# Fitting a minibinder to a helix of a DUF3568 protein

The most distinctive residue of this site was a phenylalanine near the target's C terminus, its ring offered to the binder from the side of a helix. The target was a DUF3568 family protein from a Deltaproteobacteria bacterium, and its partner was a three-helix minibinder of 77 residues.

Target: MGKSKAVGWAALLLMLAGGCAGLEPVSQKDMESRIYDAPYELVFKAVVSVLEQKGHRITKAEREQGLIDTEPVEVKYRRVRISAEVRPVGKQRTEVRARIELAERGLMGSTYKPEPPKMTMYDDLFTEIELQVYREHFLKIERK

Starting binder: DEIDEIIKALFQLAEVLIDLAESGKISPEEAEIYIDVLREQLEEAADNDDDDEEHEKKFRFIYRMLQLLEKKIKRKQ

The two are predicted to dock like this:
């Protein structure tokens, strides 16, 4: 019986200790990117799936370049477009850089005006991707 | 083999729980109770495992799914 397995569970619990979103300033670069502990193909698939689940129509999904683009989604007075770049940074590490383009118009207005997306919009997107990465990872192992 | 079936059942239950919580069919308070129950069952199964490396990965993924769901639920409260 290996002692490392008991340590493995403790390590898993420790890896999840950083779930509290503090009021401390986060680097602007960190807001638009996140690294996932998963291989490139799995992360690329997860990003596409999440964008489709959110109702975005994929207009570009270039696997070789890691580029994903979507058609703007308009609901009432808000327009949202999400694009992403997926890039390997290691064998089991993949970076996703996302750009959320948000625009709004008034009830009587005919013109959408750009608005900066909030940090929570990025955090929500990357968290949804993380959840999808875990789902895809589990299913990949099950098929073996 | 029995552990494999337990792992599969826990994964399916976690997926169902996520769907119910995200669709609003259960309250945040109910979801927290189910998360706690599933987390306990997951930890018990892992303690009874024979140090299988693939089993450990599957336990970890399910555990992280539950943690992410809990984070989402607490943020909305």
């Amino acid at each position: 019986m290996g002692k490392s397995k008991a340590v493995g569970w403790a390590a898993l619990l420790l890896m999840l200790a950083g779930g509290c979103a503090g009021l401390e300033p986060v680097s602007q670069k960190d807001m638009e990117s996140r690294i996932y502990d998963a291989p490139y193909e799995l992360v690329f698939k997860a990003v596409v799936s999440v964008l489709e689940q959110k109702g975005h129509r994929i207009t570009k999904a270039e696997r070789e370049q890691g580029l994903i683009d979507t058609e703007p989604v308009e609901v009432k007075y808000r327009r949202v477009r999400i694009s992403a770049e997926v890039r390997p940074v290691g064998k089991q590490r993949t970076e996703v850089r996302a750009r959320i383009e948000l625009a709004e118009r008034g009830l009587m207005g005919s013109t959408y005006k750009p608005e900066p997306p909030k940090m929570t919009m990025y955090d929500d997107l990357f968290t949804e991707i993380e959840l999808q990465v875990y789902r895809e990872h589990f299913l990949k192992i099950e098929r073996k | 083999d029995e552990i494999d079936e337990i792992i599969k059942a826990l994964f399916q239950l976690a997926e169902v729980l996520i769907d119910l919580a995200e669709s609003g069919k259960i309250s945040p308070e109910e979801a927290e109770i189910y998360i706690d129950v599933l987390r306990e069952q997951l930890e018990e199964a892992a303690d009874n495992d024979d140090d299988d490396e693939e089993h450990e990965k599957k336990f970890r993924f399910i555990y992280r799914m539950l943690q992410l769901l809990e984070k989402k639920i607490k943020r909305k409260q």

All structures and binding changes here came from computer prediction, not from experiments.

That phenylalanine was F138, and at the start the binder's I7, F11, K58, F61 and I62 gathered around it. Binder helix 3 ran along the target's L131, Y134 and I141, with salt bridges at either end, and also touched the target's N-terminal W9, L12, L13 and L16. Each mutant was built on the best design so far, which we'll call the template, and compared with it.

## 1. M65F

The M65F variant of the binder was predicted to lose affinity. M65, in the middle of helix 3, had rested against the target's L131 and R135, whereas the mutant could not be placed reliably. A rigid ring may have been a poor fit for space that flexible methionine could adapt to. M65 stayed.

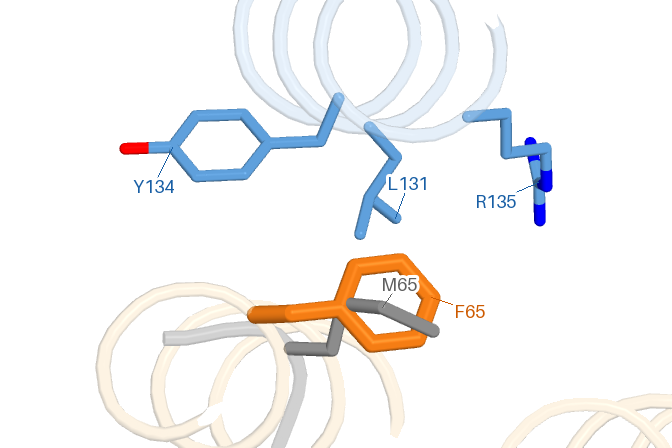
M65F near the target's L131, Y134 and R135, with the old side chain in gray, the new one in orange and target residues in blue. These views use one predicted model apiece and draw its polar contacts as dashes; the text follows the consensus of the predictions, so the two can differ.

## 2. L68H

Against the template, L68H likely tied on predicted binding. One turn further along helix 3, leucine had touched the target's E130, L131 and Y134. Histidine met D124, T127, E128 and L131 instead, and the binder shifted, gaining some contacts while losing others at the target's H137, I141 and E142. The exchange apparently evened out, and L68 was kept.

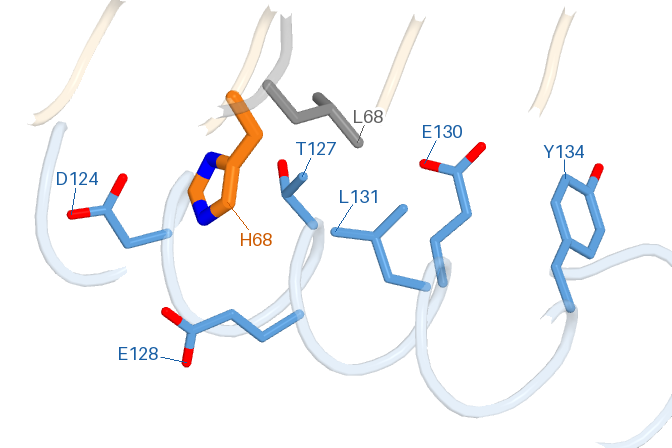
L68H among the target's D124, T127, E128, E130, L131 and Y134.

## 3. E53Y

Under E53Y, the interface was predicted to become weaker. E53, early in helix 3, had no consistent partner on the target, and the tyrosine mutant gave no trustworthy arrangement. The contacts did not explain this loss, and the template was unchanged.

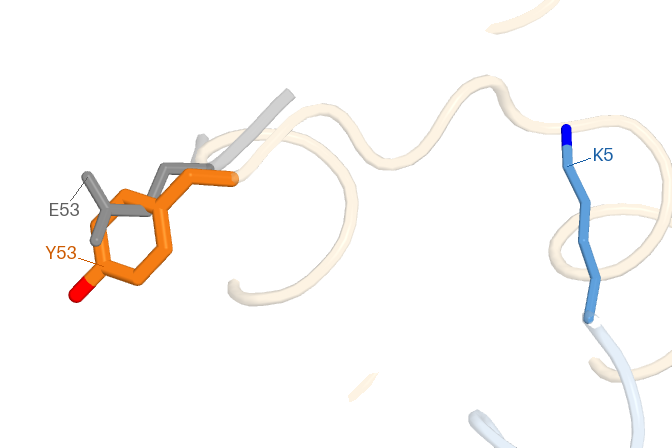
E53Y with the target's K5.

## 4. L68F

The L68F variant was expected to lose affinity. Leucine's contacts with the target's E130, L131 and Y134 gave way to an uncertain placement. Histidine had been tolerated here only with a shift, so the larger phenyl ring may have been too much to accommodate. We still had the starting design.

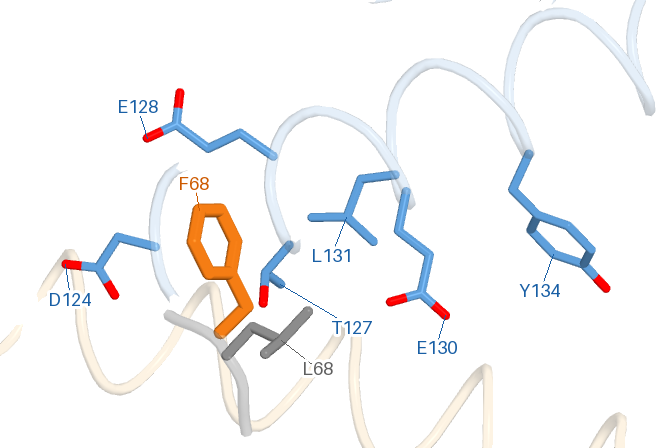
L68F beside the target's D124, T127, E128, E130, L131 and Y134.

## 5. K57R

K57R likely lost to the template on predicted binding. K57, on helix 3, had leaned against the target's I141, and with arginine the model could not settle on a complex. The charge was the same, so the broader guanidinium group was a possible cause, though no contact showed it. K57 remained.

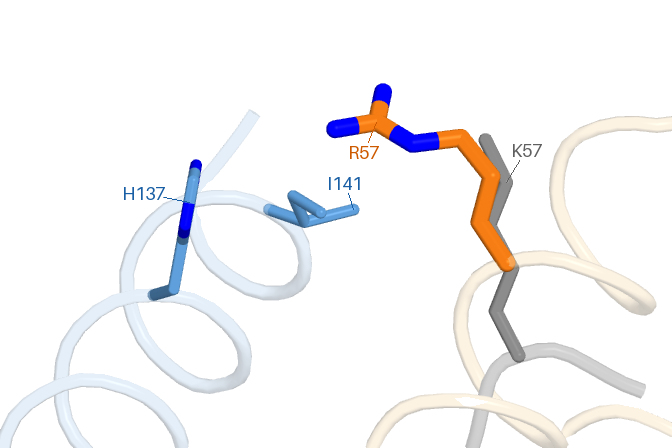
K57R next to the target's H137 and I141.

## 6. E22F

With E22F, the modelled interface became stronger. E22, on helix 1, had only grazed the target's L131, but phenylalanine lay against both L131 and E128. It plausibly helped by covering a hydrophobic side chain and removing a negative charge near an acidic one. The gain came even as the binder's A46 and F59 lost touch with the target's W9. This mutant became the template.

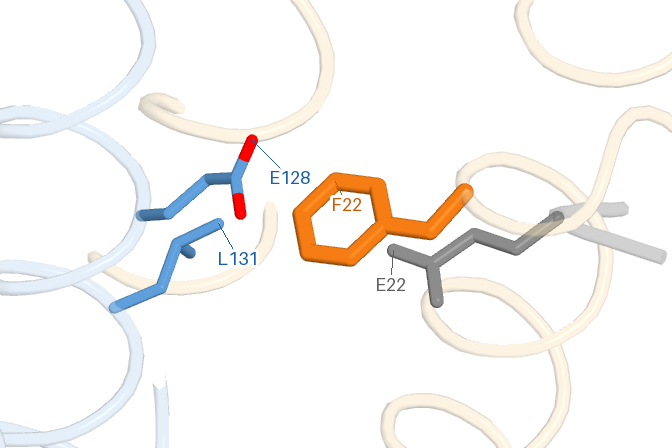
E22F with the target's E128 and L131.

## 7. F11Q

The F11Q variant was predicted to lose a great deal of affinity. From helix 1, F11 had covered the target's R135, F138 and L139, and without it no dependable complex emerged. A polar amide was presumably a poor replacement for a ring in the hydrophobic cluster around F138. F11 stayed.

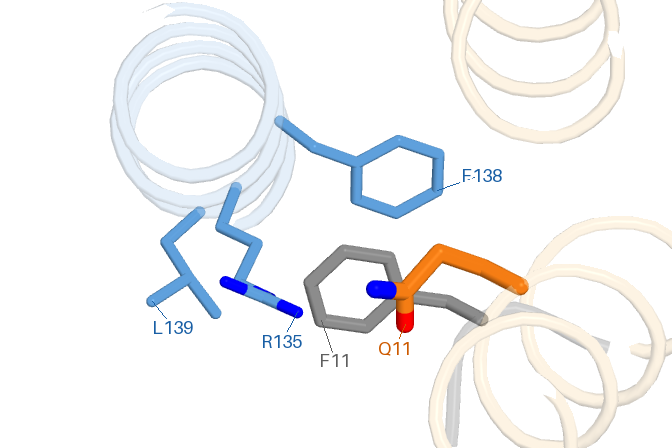
F11Q facing the target's R135, F138 and L139.

## 8. D50E

Against the template, D50E was a likely tie in predicted binding. D50, in the loop before helix 3, had made no lasting contact, and the longer glutamate just brushed the target's K5. That was apparently too little to matter, as were small contact changes elsewhere. The substitution was dropped.

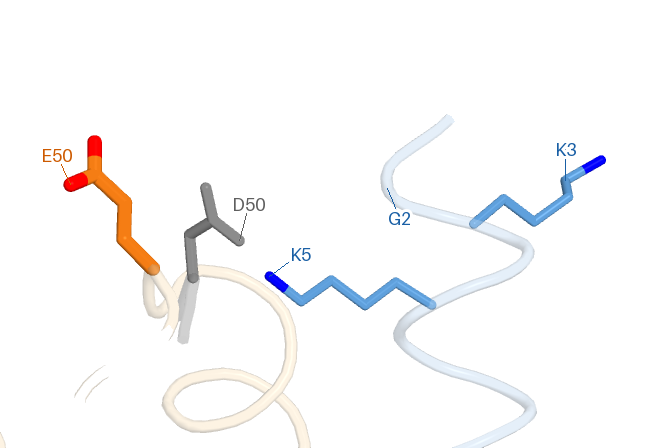
D50E near the target's G2, K3 and K5.

## 9. E54D

Under E54D, the interface was computed to grow stronger. In this template E54, on helix 3, had scarcely reached the target's I141. Aspartate sat against I141 and formed a salt bridge with K144, so the shorter acid may have fitted this end of the site better. Elsewhere, the binder's I18 picked up the target's L131, while its K72 lost a bridge to E128. D54 was carried forward.

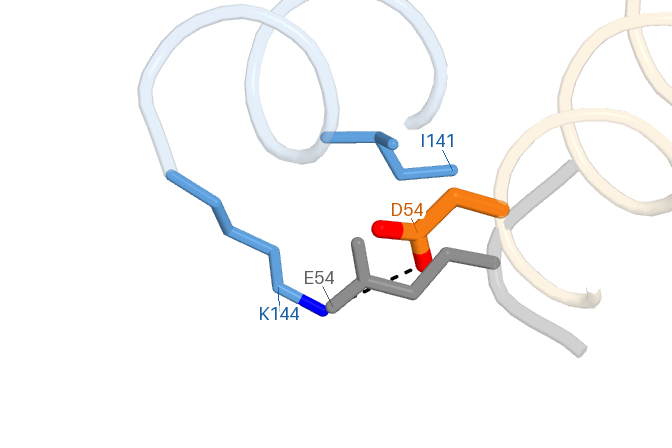
E54D beside the target's I141 and K144.

## 10. I62Q and K72R

The variant with I62Q and K72R was expected to lose much of its affinity. On helix 3, I62 had touched the target's F138 and K72 had paired with D124, but the mutant had no reliable placement. Putting a polar group against F138 seemed the likelier culprit, although this pair could not separate the two effects. Neither was kept.

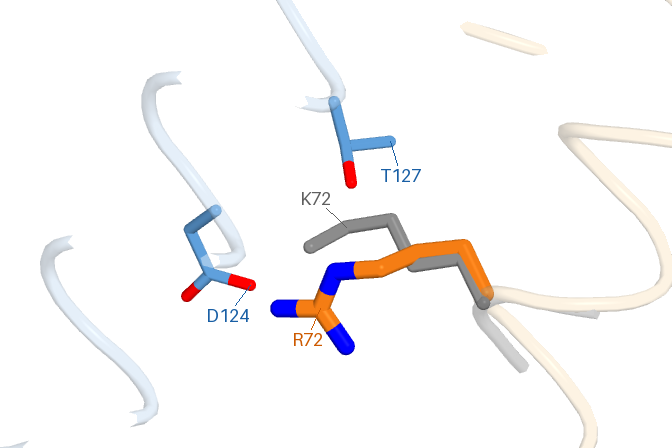
K72R with the target's D124 and T127, the mutant laid onto the earlier design's pose.

## 11. F61Y

F61Y likely beat the template on predicted binding. F61, on helix 3, had nestled among the target's Y134, H137 and I141. Tyrosine held all of these and added F138. The ring may have seated more fully in this aromatic patch, since no hydrogen bond appeared for the new hydroxyl. Y61 joined the template.

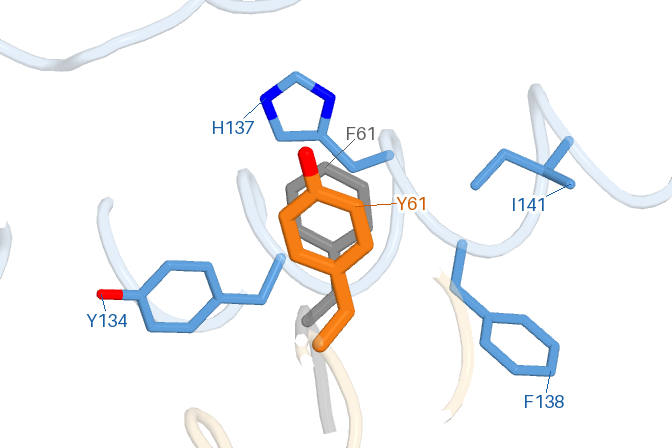
F61Y among the target's Y134, H137, F138 and I141.

## 12. A46V and K72R

With A46V and K72R, the modelled interface became neither stronger nor weaker. A46, on helix 2, had skimmed the target's K5 and W9, while V46 made a backbone hydrogen bond to K5. R72 preserved lysine's salt bridge to the target's D124. Arginine thus looked tolerable, which added to the suspicion on I62Q in mutant 10. The template stood.

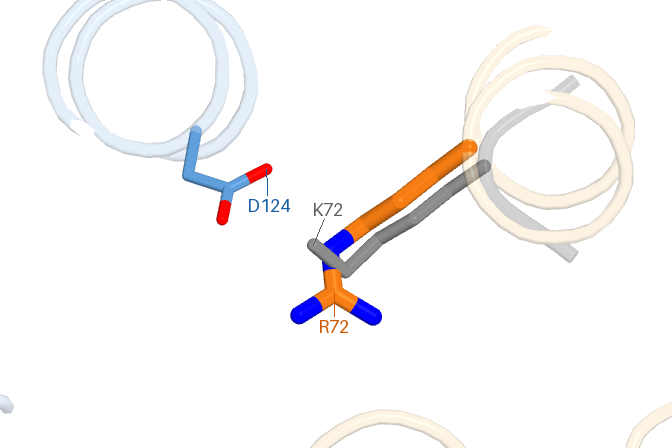
K72R with the target's D124.

## 13. Y61S and R64I

The Y61S and R64I variant was predicted to suffer a large loss of affinity. Of tyrosine's partners on the target, Y134, H137, F138 and I141, serine retained only F138. I64 still touched Y134 as arginine had, but the binder's L68 lost the target's T127 and Y134. Removing the ring probably did most of the damage, though R64I could have contributed. Both were discarded.

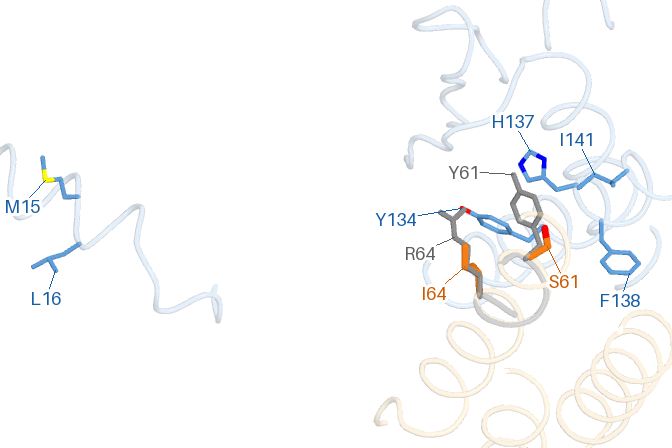
Y61S and R64I with the target's M15, L16, Y134, H137, F138 and I141.

## 14. R64M

Set against the template, R64M likely tied on predicted binding. Methionine lay along the target's Y134 just as arginine had. This suggested that the helix 3 position contributed through its nonpolar length and did not need a charge. R64 was retained.

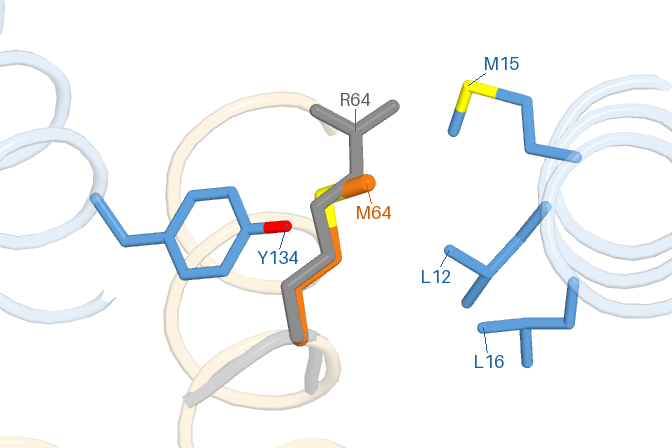
R64M near the target's L12, M15, L16 and Y134.

## 15. R64K and L68V

Under R64K and L68V, the interface was predicted to strengthen. K64 maintained the contact with the target's Y134, and V68 kept E130, L131 and Y134 while giving up T127. The binder's K72 now reached T127, and its F22 touched the target's E128. Smaller side chains may have let the helices settle together, consistent with the loss under L68F, but neither substitution was tested alone. Both entered the template.

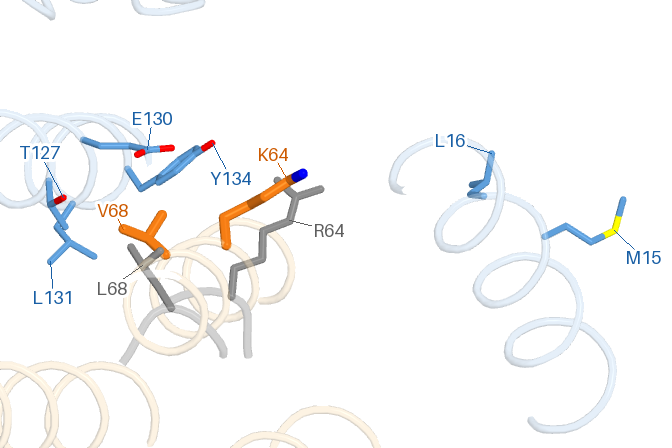
R64K and L68V with the target's M15, L16, T127, E130, L131 and Y134.

## 16. K8L

The K8L variant was expected to keep its affinity. Lysine and leucine alike made only glancing contact from helix 1 to the target's E142. The position seemed too peripheral for either charge or hydrophobicity to count, and K8 stayed.

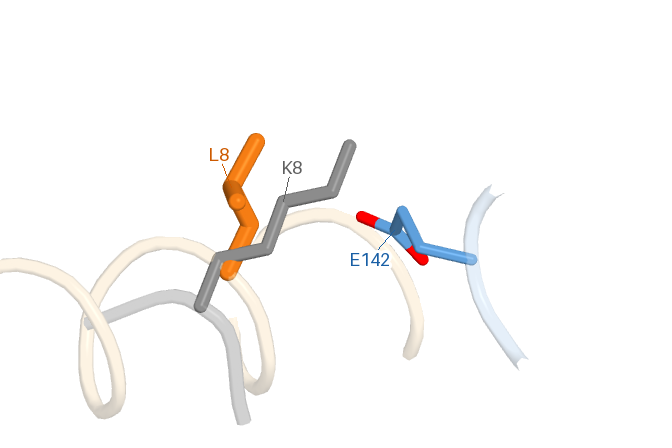
K8L near the target's E142.

## 17. E43Q

E43Q likely drew with the template on predicted binding. Neither the acid nor the amide, on helix 2, engaged the target consistently, so there was little to gain or lose by removing the charge. The template did not change.

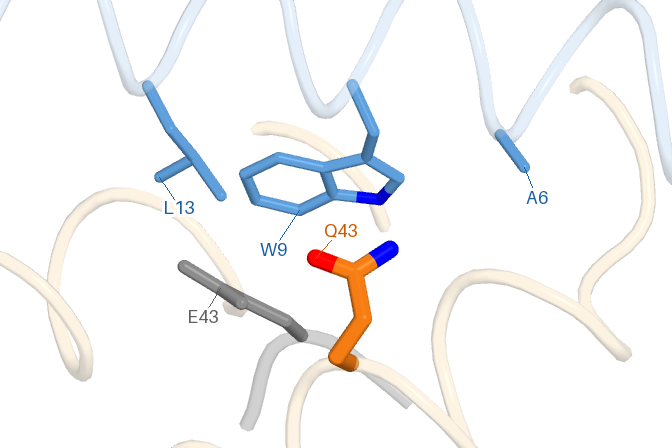
E43Q with the target's A6, W9 and L13.

## 18. E15Y and K58M

With E15Y and K58M, the computed interface became weaker. Y15, on helix 1, still touched the target's R135, and M58, on helix 3, still touched F138, I141 and E142. However, the salt bridges from E15 to R135 and from K58 to E142 were both gone. Their loss probably outweighed a few contacts gained elsewhere, although the share of each was unknown. Neither substitution was adopted.

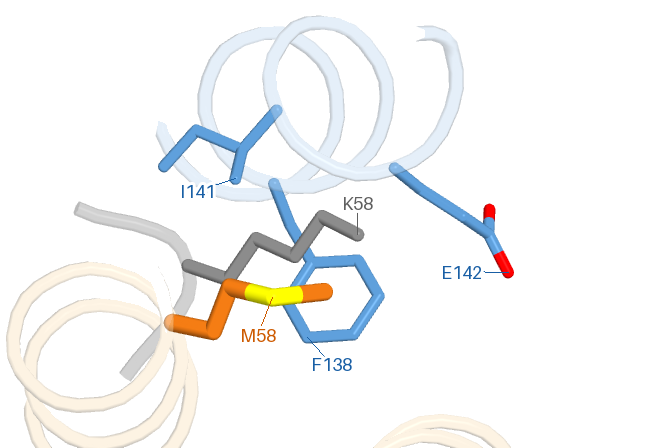
K58M beside the target's F138, I141 and E142.

## What the target wanted from a binder

The best design was mutant 15, carrying E22F, E54D, F61Y, R64K and L68V. It was predicted to bind far better than the starting design, with a confidently modelled interface.

Final binder: DEIDEIIKALFQLAEVLIDLAFSGKISPEEAEIYIDVLREQLEEAADNDDDDEDHEKKFRYIYKMLQVLEKKIKRKQ

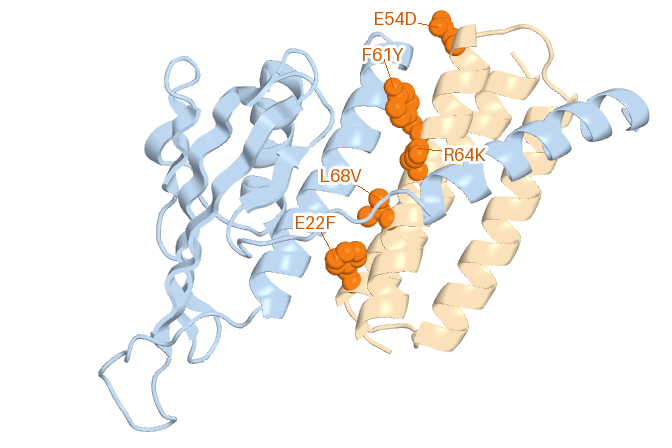
The final complex, with the target in pale blue, the binder in pale orange and the side chains that differ from the start as orange spheres.

Above all, the predictions favored a hydrophobic cover for the target's F138, supplied by the binder's I7, F11 and I62, with an aromatic ring at 61 spanning the target's Y134 to I141. Tyrosine did best there. Around the target's L131, they favored phenylalanine at binder position 22, flexible methionine at 65 and compact valine at 68, the last tested only together with lysine at 64.

At the margins, the predictions favored complementary charges: the binder's E15 against the target's R135, K58 against E142, and K72 and R75 against the acidic patch of D123 and D124. Beside the target's I141, they preferred aspartate at binder position 54 and lysine at 57.

They argued against polar replacements in the cluster around F138, removing the ring at 61, phenylalanine at 65 or 68, tyrosine at 53, and giving up the salt bridges at 15 and 58 together. The substitutions tried at 8, 43, 46 and 50 made little predicted difference, which suggested that the interface rested mainly on binder helices 1 and 3 holding the target's C-terminal helix.